The target in these notes is a Suppressor of fused-like domain-containing protein from an unclassified *Microbacterium*, and the sequence shown may be only one domain of it.

Target sequence: MSVGPRSLPSTTDGVPVINSFIARDRSLAGFARPDVDPFVGRYETRESGHVVGGFSVPDCPDTGLTSWSTVGASFFDTGYRTARGTPMTVEFVGCAGSSWDRFGTALAFCTFFVADGGPSRYGAVVRGAFSHAGPDVTTPHGFIVAPFCWQNAFAPYEDADVHTTWLQVVPITDGEAAFAEERTGDALEDLFERSQPDLFDLGRSSLV

The starting binder was a 76-residue minibinder.

Starting design: MELTLREVVQLFAKKGMSDQDIALFLVSNASIPKRFAEQSEEEAETMRRMGKTPVKVRDPEGKISYMWLPNEVLES

The predicted pose of the binder on its target:
Amino acid sequence: MSVGPRSLPSTTDGVPVINSFIARDRSLAGFARPDVDPFVGRYETRESGHVVGGFSVPDCPDTGLTSWSTVGASFFDTGYRTARGTPMTVEFVGCAGSSWDRFGTALAFCTFFVADGGPSRYGAVVRGAFSHAGPDVTTPHGFIVAPFCWQNAFAPYEDADVHTTWLQVVPITDGEAAFAEERTGDALEDLFERSQPDLFDLGRSSLV
Amino acid sequence: MELTLREVVQLFAKKGMSDQDIALFLVSNASIPKRFAEQSEEEAETMRRMGKTPVKVRDPEGKISYMWLPNEVLES
């Protein structure tokens, strides 16, 4: 039986808040933009009242692309634990052509998916994450992978209370989502490597 | 004025803000030292007239940020 929305326990020392502050800086470091003070937007779901922040960095990693990150997805306990028993949390990142300016909404969707008990592992499919990312979207689902668009690593953050990792969400089509669920996420990643589709175009054609 | 990030979080928590709202406020209002130094005197005076004080904030990793914090939060 699934329990309701998951959040890290509140503490008097403010650990989830402090973790979110550090996580913003880690996302910026992964984007190789440590000297940016980004505007942080607010996203919330009407159903549960969950809230997460998000921001973007234009012309990242290259001209014409925009990188996006959550801030505060790490408030939510994934249910996974490190070998030492530390709760594991995640922050989501992604990248798309700069015209796809609603990309952040999809990262928030993934956050709320995890808050509701959804899996946050490599190869997971988050159906519907990009359904409302704009007109002409052909890639309405999210596909969770290790970050690959940026030269810098997204260093995990860990203290005594939490372990936070960074996951990339790639927009994928109906056919690709089914393919990943029927075969494996690795098989879909292999297909992307062979075919080299424009993963930054949410209006692209399906590979399958 | 210099505070740790934990002290700032505790000040906002005393005002009844939720953890998520505190986090969003802090990440939206933190400036790196370079950017903070670049603000104009007119911008700074506007913040002071709005009842805010510039605070140097140190996180647990030792990284420095600056924030304009409401005087009411600082004077609990």

Everything here, structures and outcomes alike, was computed by a prediction model; nobody measured binding.

In the modelled complex, the binder's second helix did much of the work. Its Asp19 and Ala23 lay against the target's Val17 and Phe75, Gln20 reached Val51 and Phe75, Asp21 formed a salt bridge with Arg42, and Val27 touched Phe21, Arg24, Val40 and Val71. The first helix added Leu5 on the target's Ile18 and Phe21, and Arg6 beside Asp13. Toward the other end, the binder's Ile32 and Arg35 sat near the target's acidic Asp35 and Asp37, while Glu61 paired with Arg26. In each round, changes were made to the best design so far, called the reference.

Round 1 put glutamate in place of Leu5, histidine in place of Arg6 and alanine in place of Met67. Modeling suggested that, with these changes, the binder lost a great deal of affinity. Leu5 had packed on the target's Ile18 and Phe21; Glu5 kept Phe21 but swapped Ile18 for a hydrogen bond to Asn19. His6 lost Arg6's links to Asp13, and Ala67 no longer reached Phe21. A charged group probably suited that greasy patch poorly, though the three effects cannot be separated. The reference stayed.

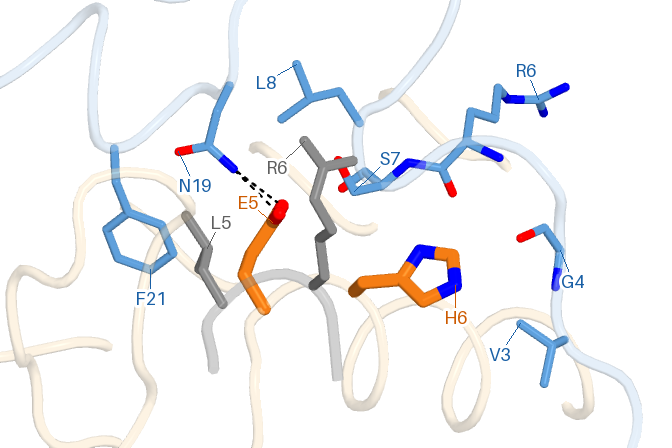
Glutamate in place of Leu5 and histidine in place of Arg6, with the old side chains gray, the new ones orange and target residues including Asn19 and Phe21 blue. Only one of the repeated predictions is pictured each time, with dashes for its possible hydrogen bonds; a bond that most other predictions lack is treated as absent in the text.

Round 2 combined alanine in place of Val9, threonine in place of Gln10, serine in place of Gln20 and leucine in place of Ile22. This variant's engagement with the target likely faded badly. Ala9 lost Val9's contact with the target's Val17, and Ser20 gave up the hydrogen bond to Val51's backbone, keeping only a light touch there and on Phe75. Thr10 and Leu22 kept their predecessors' contacts. The shorter side chains at 9 and 20 probably left surface uncovered. The starting design remained the reference.

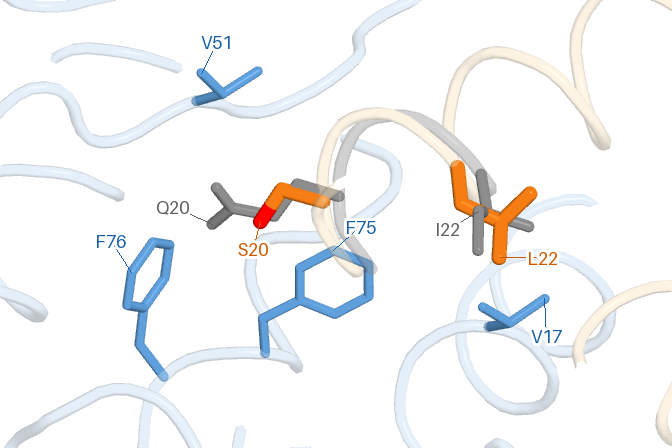
Serine in place of Gln20 and leucine in place of Ile22, near the target's Val17, Val51, Phe75 and Phe76.

Round 3 brought proline in place of Arg6, glutamate in place of Asp21, methionine in place of Leu24 and alanine in place of Glu61. The takeaway for this set: binding was predicted to deteriorate. Glu21 kept the salt bridge with the target's Arg42, and Met24 spread from Arg42 onto Val51 and Gly53. Pro6, however, left Asp13 for Ile18, and Ala61 touched nothing. Leaving the target's Arg26 without its acidic partner was a plausible cost. The set was not carried forward.

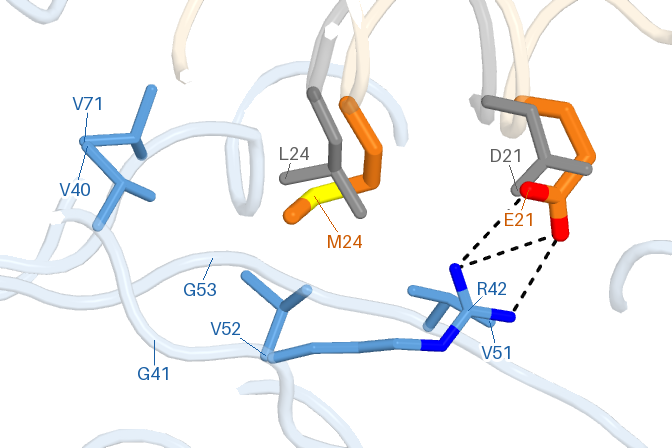
Methionine in place of Leu24 and glutamate in place of Asp21, beside the target's Arg42, Val51 and Gly53.

Round 4 made a single change, alanine in place of Val27. The binder bearing it was predicted to outperform the reference. Val27 had packed on the target's Phe21, Arg24, Val40 and Val71; Ala27 kept only the hydrogen bond from its own backbone to Arg24. Leu24 gained Gly53 and Pro60 gained Ile22, while Arg6 lost its salt bridge with Asp13. Perhaps the smaller side chain let its neighbors settle closer. Ala27 joined the reference.

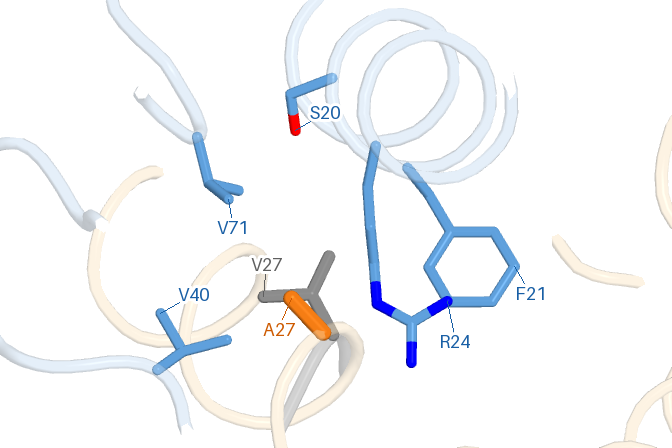
Alanine in place of Val27, with the target's Phe21, Arg24, Val40 and Val71.

Round 5 placed isoleucine at three positions, in place of Asp19, Leu24 and Arg35, and leucine in place of Ala27. Modeling suggested that the binder lost much of its affinity. On paper the contacts looked generous: Ile19 added the target's Pro16 to Val17 and Phe75, Ile24 matched Leu24, Ile35 still touched Asp37, and Leu27 packed on Ser20, Phe21, Arg24 and Val71. But Leu27 restored bulk where less had just been favored, and Ile35 offered Asp37 no charge. Either could have contributed. The reference was unchanged.

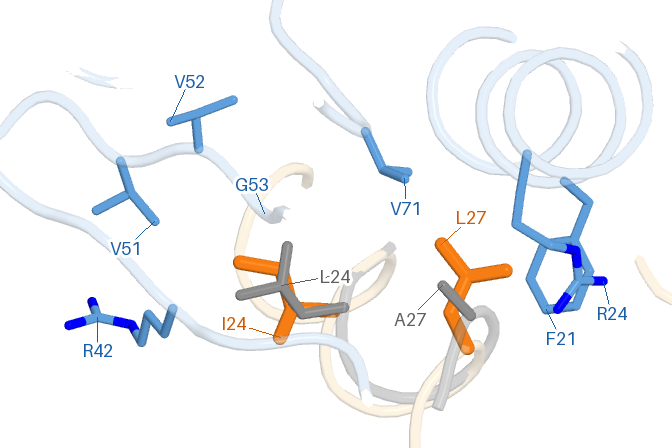
Isoleucine in place of Leu24 and leucine in place of Ala27, near the target's Phe21, Arg24, Arg42 and Val71.

Round 6 tested aspartate in place of Ala27, alone. The variant's engagement with the target likely faded. Asp27 kept the backbone hydrogen bond to the target's Arg24, added one to Ser20, and packed on Arg24 and Val71; meanwhile Leu24 let go of Gly53. An acid near Arg24 sounds attractive, but setting a charge against Val71 probably cost more than it returned. Ala27 stayed in the reference.

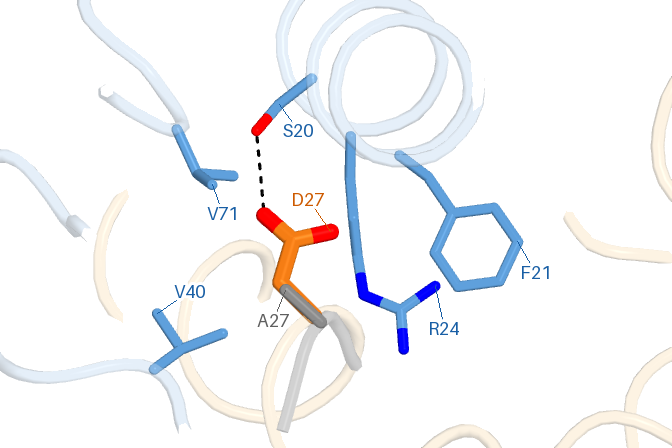
Aspartate in place of Ala27, near the target's Ser20, Arg24 and Val71.

Round 7 used aspartate in place of Ala27 again, with phenylalanine in place of Leu5, tyrosine in place of Arg6 and leucine in place of Met67. The takeaway: predicted binding deteriorated sharply. Phe5 held the target's Phe21 but traded Ile18 for Asn19, Tyr6 lost the contacts with Asp13 and Ile18, and Leu67 only grazed Phe21. Since Asp27 alone had cost less, the companions probably added harm of their own. Nothing was kept.

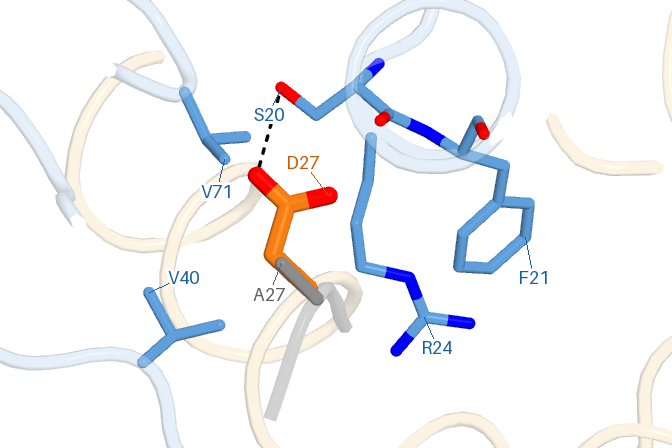
Aspartate in place of Ala27 in the four-change variant, with the target's Ser20, Arg24 and Val71.

Round 8 introduced tyrosine in place of both Asp19 and Ile22, and aspartate in place of Ser65. The binder bearing them was predicted to fall far short of the reference. Asp19 and Ile22 had both lain against the target's Val17, and Asp19 also against Phe75. The model could not place the variant reliably, so there were no new contacts to read. Two large rings may simply have been too much for this spot. The reference held.

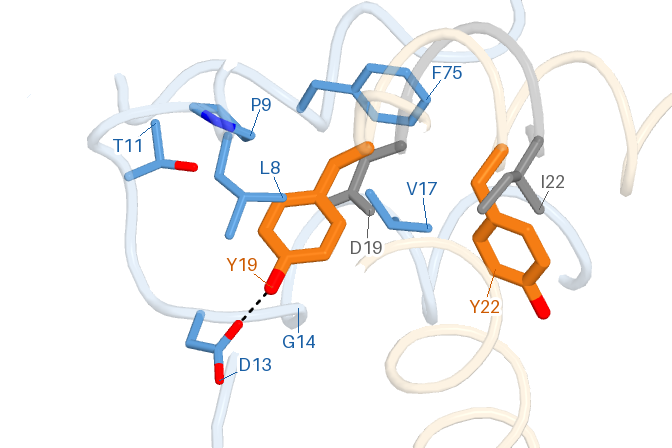
Tyrosine in place of Asp19 and of Ile22, near the target's Thr11, Val17 and Phe75.

Round 9 isolated one of those positions, with valine in place of Asp19. Modeling suggested that the binder lost affinity. Val19 packed on the target's Val17 and Phe75 just as Asp19 had, and Glu61 even picked up Tyr157. The contacts do not explain the loss. Asp19 remained in the reference.

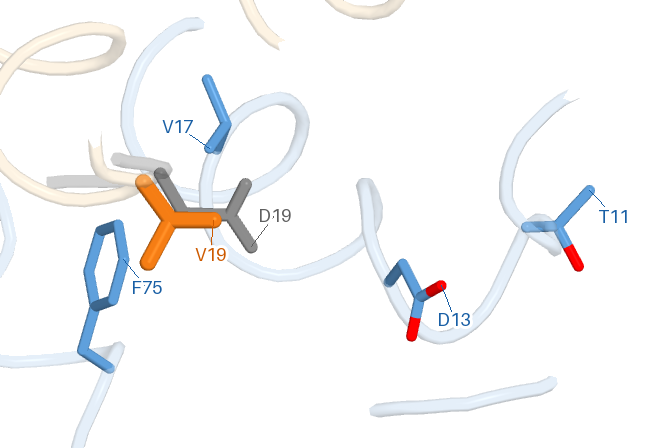
Valine in place of Asp19, facing the target's Val17 and Phe75.

Round 10 joined valine in place of Leu5, asparagine in place of Arg6 and phenylalanine in place of Ile32. The variant's engagement with the target likely faded severely. Val5 kept the target's Ile18 and Phe21, while Asn6 had only slight contact with Asp13 and Ile18. Phe32 spread over Asp25, Leu28, Pro34, Asp35 and Val36, keeping its backbone hydrogen bond to Asp37. More contact did not mean a better prediction; a greasy ring has little to offer so acidic a neighborhood. The reference did not move.

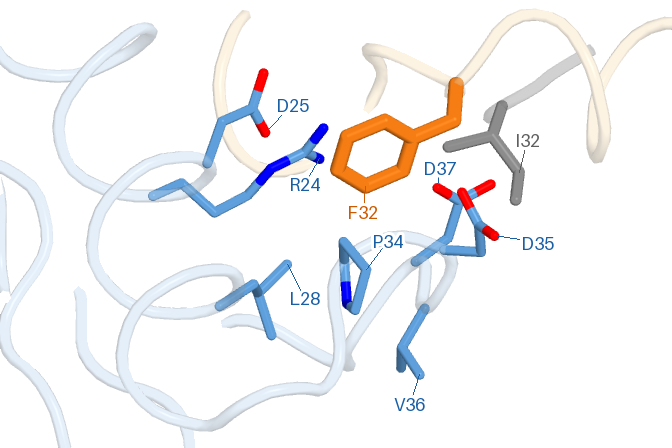
Phenylalanine in place of Ile32, among the target's Asp25, Pro34, Asp35 and Asp37.

Round 11 set glutamate in place of Gln20, valine in place of Ala23 and alanine in place of Arg35. The takeaway: binding was predicted to deteriorate greatly. Glu20 still lay on the target's Val51 and Phe75, Val23 moved from Phe75 to Val17 and Ser20, and Ala35 scarcely met Asp37. Losing the positive charge beside Asp37 may have hurt, but the set does not isolate it. The changes were dropped.

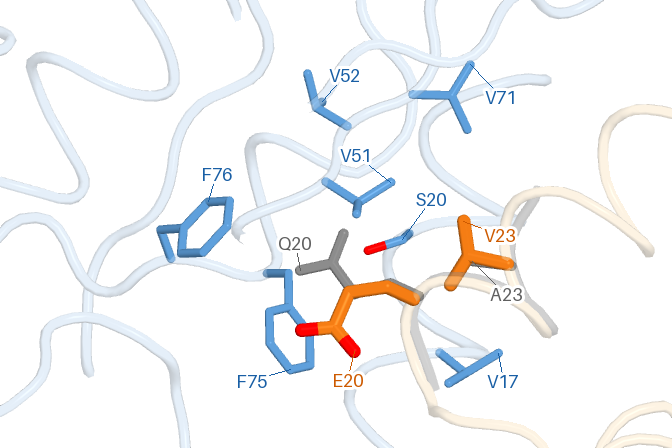
Glutamate in place of Gln20 and valine in place of Ala23, near the target's Val17, Ser20, Val51 and Phe75.

Round 12 changed one loop residue, with methionine in place of Pro60. The binder bearing it was predicted to underperform the reference by a wide margin. Pro60 had packed on the target's Ile18 and Ile22; Met60 made only slight contact with Ile18. Methionine is greasy too, so polarity is not the issue; its longer, more flexible chain probably fitted less well. Pro60 stayed.

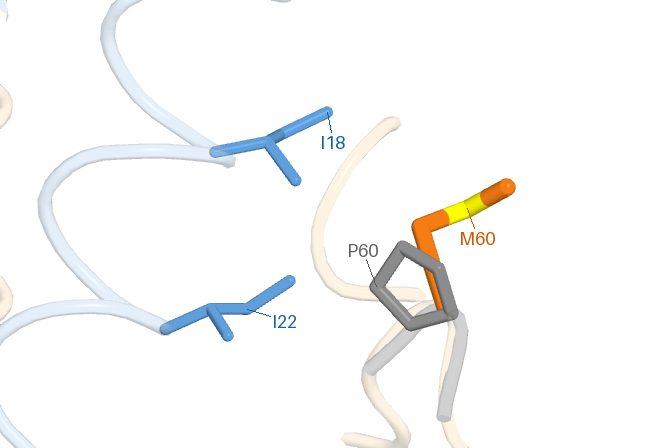
Methionine in place of Pro60, with the target's Ile18 and Ile22.

Round 13 combined glutamate in place of Arg6, methionine in place of Gln20 and isoleucine in place of Leu24. Modeling suggested that the binder gained affinity. Glu6 gave up the hydrogen bond to Asp13's backbone but kept Ile18. Met20 extended from the target's Val51 and Phe75 to Val52, Gly72 and Phe76, and Ile24 touched Val40, Arg42, Val52 and Gly53. Broader greasy coverage probably helped, though the three changes were not tested apart. All three entered the reference.

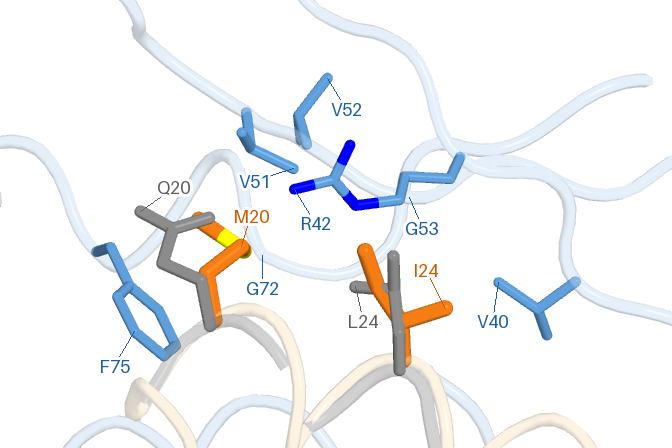
Isoleucine in place of Leu24 and methionine in place of Gln20, over the target's Val40, Val51, Val52 and Phe75.

Round 14 put histidine in place of the new Ile24. The variant's engagement with the target likely faded markedly. His24 formed a hydrogen bond to Val40's backbone and kept Arg42, but lost the target's Val52 and Gly53. Nearby, Ala27 lost Arg24 and Val71, and Ser28 lost its own bond to Val40's backbone. A polar ring was probably a poor trade for a greasy side chain here. Ile24 was retained.

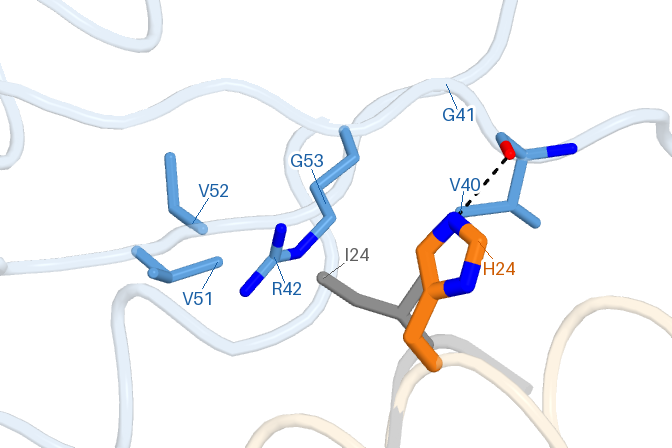
Histidine in place of Ile24, near the target's Val40, Arg42, Val52 and Gly53.

Round 15 grouped phenylalanine in place of Ala23, valine in place of Ser28 and aspartate in place of Glu61. The takeaway: predicted binding deteriorated heavily. In the reference, Ala23 lay on the target's Val17 and Phe75, Ser28 bonded to Val40's backbone, and Glu61 paired with Arg26. The variant had no dependable modelled position, so the fate of those contacts is unknown. Phenylalanine's bulk at 23 is one possible culprit. The reference stood.

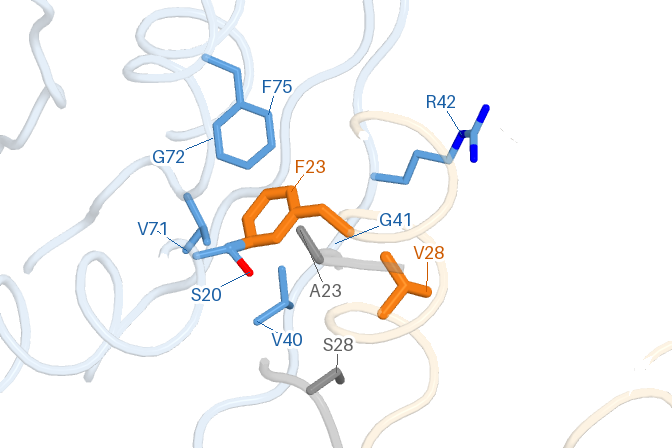
Phenylalanine in place of Ala23 and valine in place of Ser28, near the target's Ser20, Val40, Val71 and Phe75.

Round 16 changed four residues: serine in place of Asp19, valine in place of Ile22, lysine in place of Ile24 and histidine in place of Glu61. The binder bearing them was predicted to trail the reference by far. Again the model gave no trustworthy placement. Ile24 had packed beside the target's Arg42, so lysine would probably have brought like charges together. None of the four was adopted.

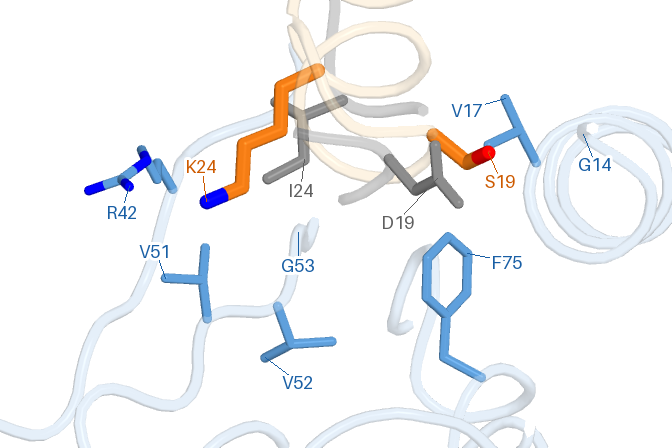
Lysine in place of Ile24 and serine in place of Asp19, laid onto the earlier design's pose, near the target's Val17, Arg42, Val52 and Phe75.

Round 17 was a single swap, lysine in place of Arg35. Modeling suggested that the binder retained its affinity. Lys35 packed on the target's Asp37 as Arg35 had, and the positive charge was preserved, which probably accounts for the tie. Arg35 stayed in the reference.

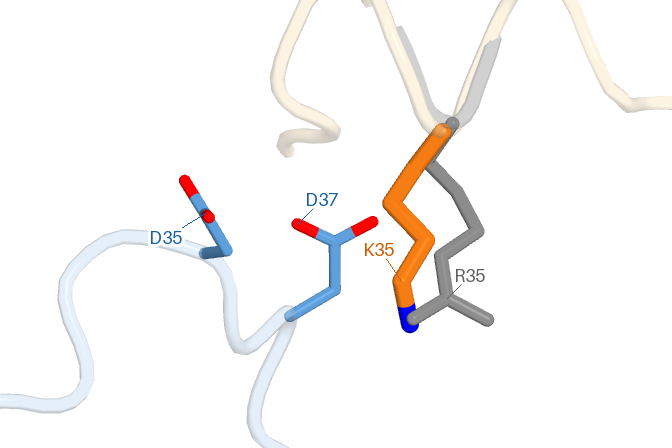
Lysine in place of Arg35, beside the target's Asp35 and Asp37.

Round 18 brought glutamine in place of Ala13, glutamate in place of Ser18, lysine in place of Ser31 and serine in place of Ile32. The variant's engagement with the target likely intensified. Lys31 turned a hydrogen bond with the target's Asp37 into a salt bridge, and Ser32 formed a hydrogen bond to Asp35 where Ile32 had only packed. Gln13 lightly touched Thr12, Asp13 and Gly14; Glu18 touched nothing. Matching the acidic patch with charge and polarity probably helped, though no change was tested alone. All four were carried forward.

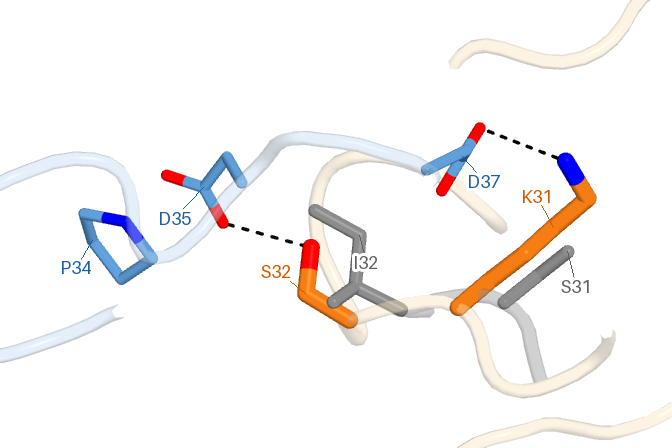
Serine in place of Ile32 and lysine in place of Ser31, at the target's Pro34, Asp35 and Asp37.

That variant was the best design overall, predicted to bind far better than the start.

Final design: MELTLEEVVQLFQKKGMEDMDIAIFLASNAKSPKRFAEQSEEEAETMRRMGKTPVKVRDPEGKISYMWLPNEVLES

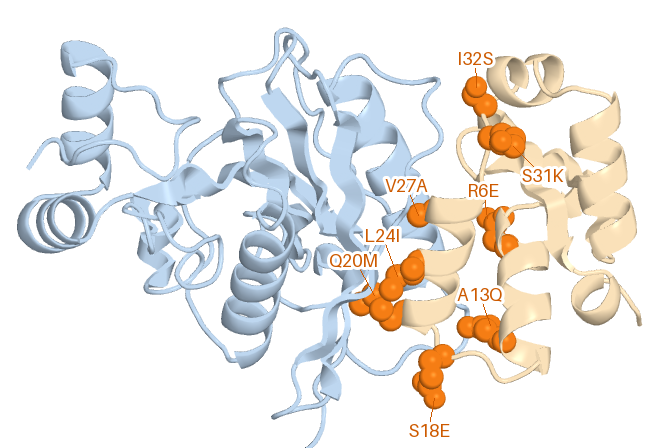
The whole final complex, target pale blue and binder pale orange, with the side chains that differ from the start as orange spheres.

What, then, does this target want from a binder, as far as the predictions favor anything? The clearest lessons come from single changes. At 27, facing the target's Arg24 and Val71, they favor small alanine over valine or aspartate. At 60, against Ile18 and Ile22, they favor proline over methionine. At 24, near Val40, Arg42 and Gly53, they favor isoleucine over histidine. At 19, aspartate was preferred to valine, for reasons the contacts leave open. At 35, arginine and lysine served equally well beside Asp37, so a positive charge seems to be what matters.

Other lessons are softer, because changes came together. Methionine at 20, spread across Val51, Val52 and Phe75, arrived in a favored set, as did Lys31 and Ser32 beside Asp37 and Asp35. Replacements for Leu5, Ile22, Ala23, Glu61 and Met67 appeared only in disfavored sets, so keeping those residues is the cautious choice. Avoid bulk at 27, polar or charged groups at 24, and a large greasy residue at 32. Above all, do not simply count contacts: several variants kept or added them and were still predicted to bind worse.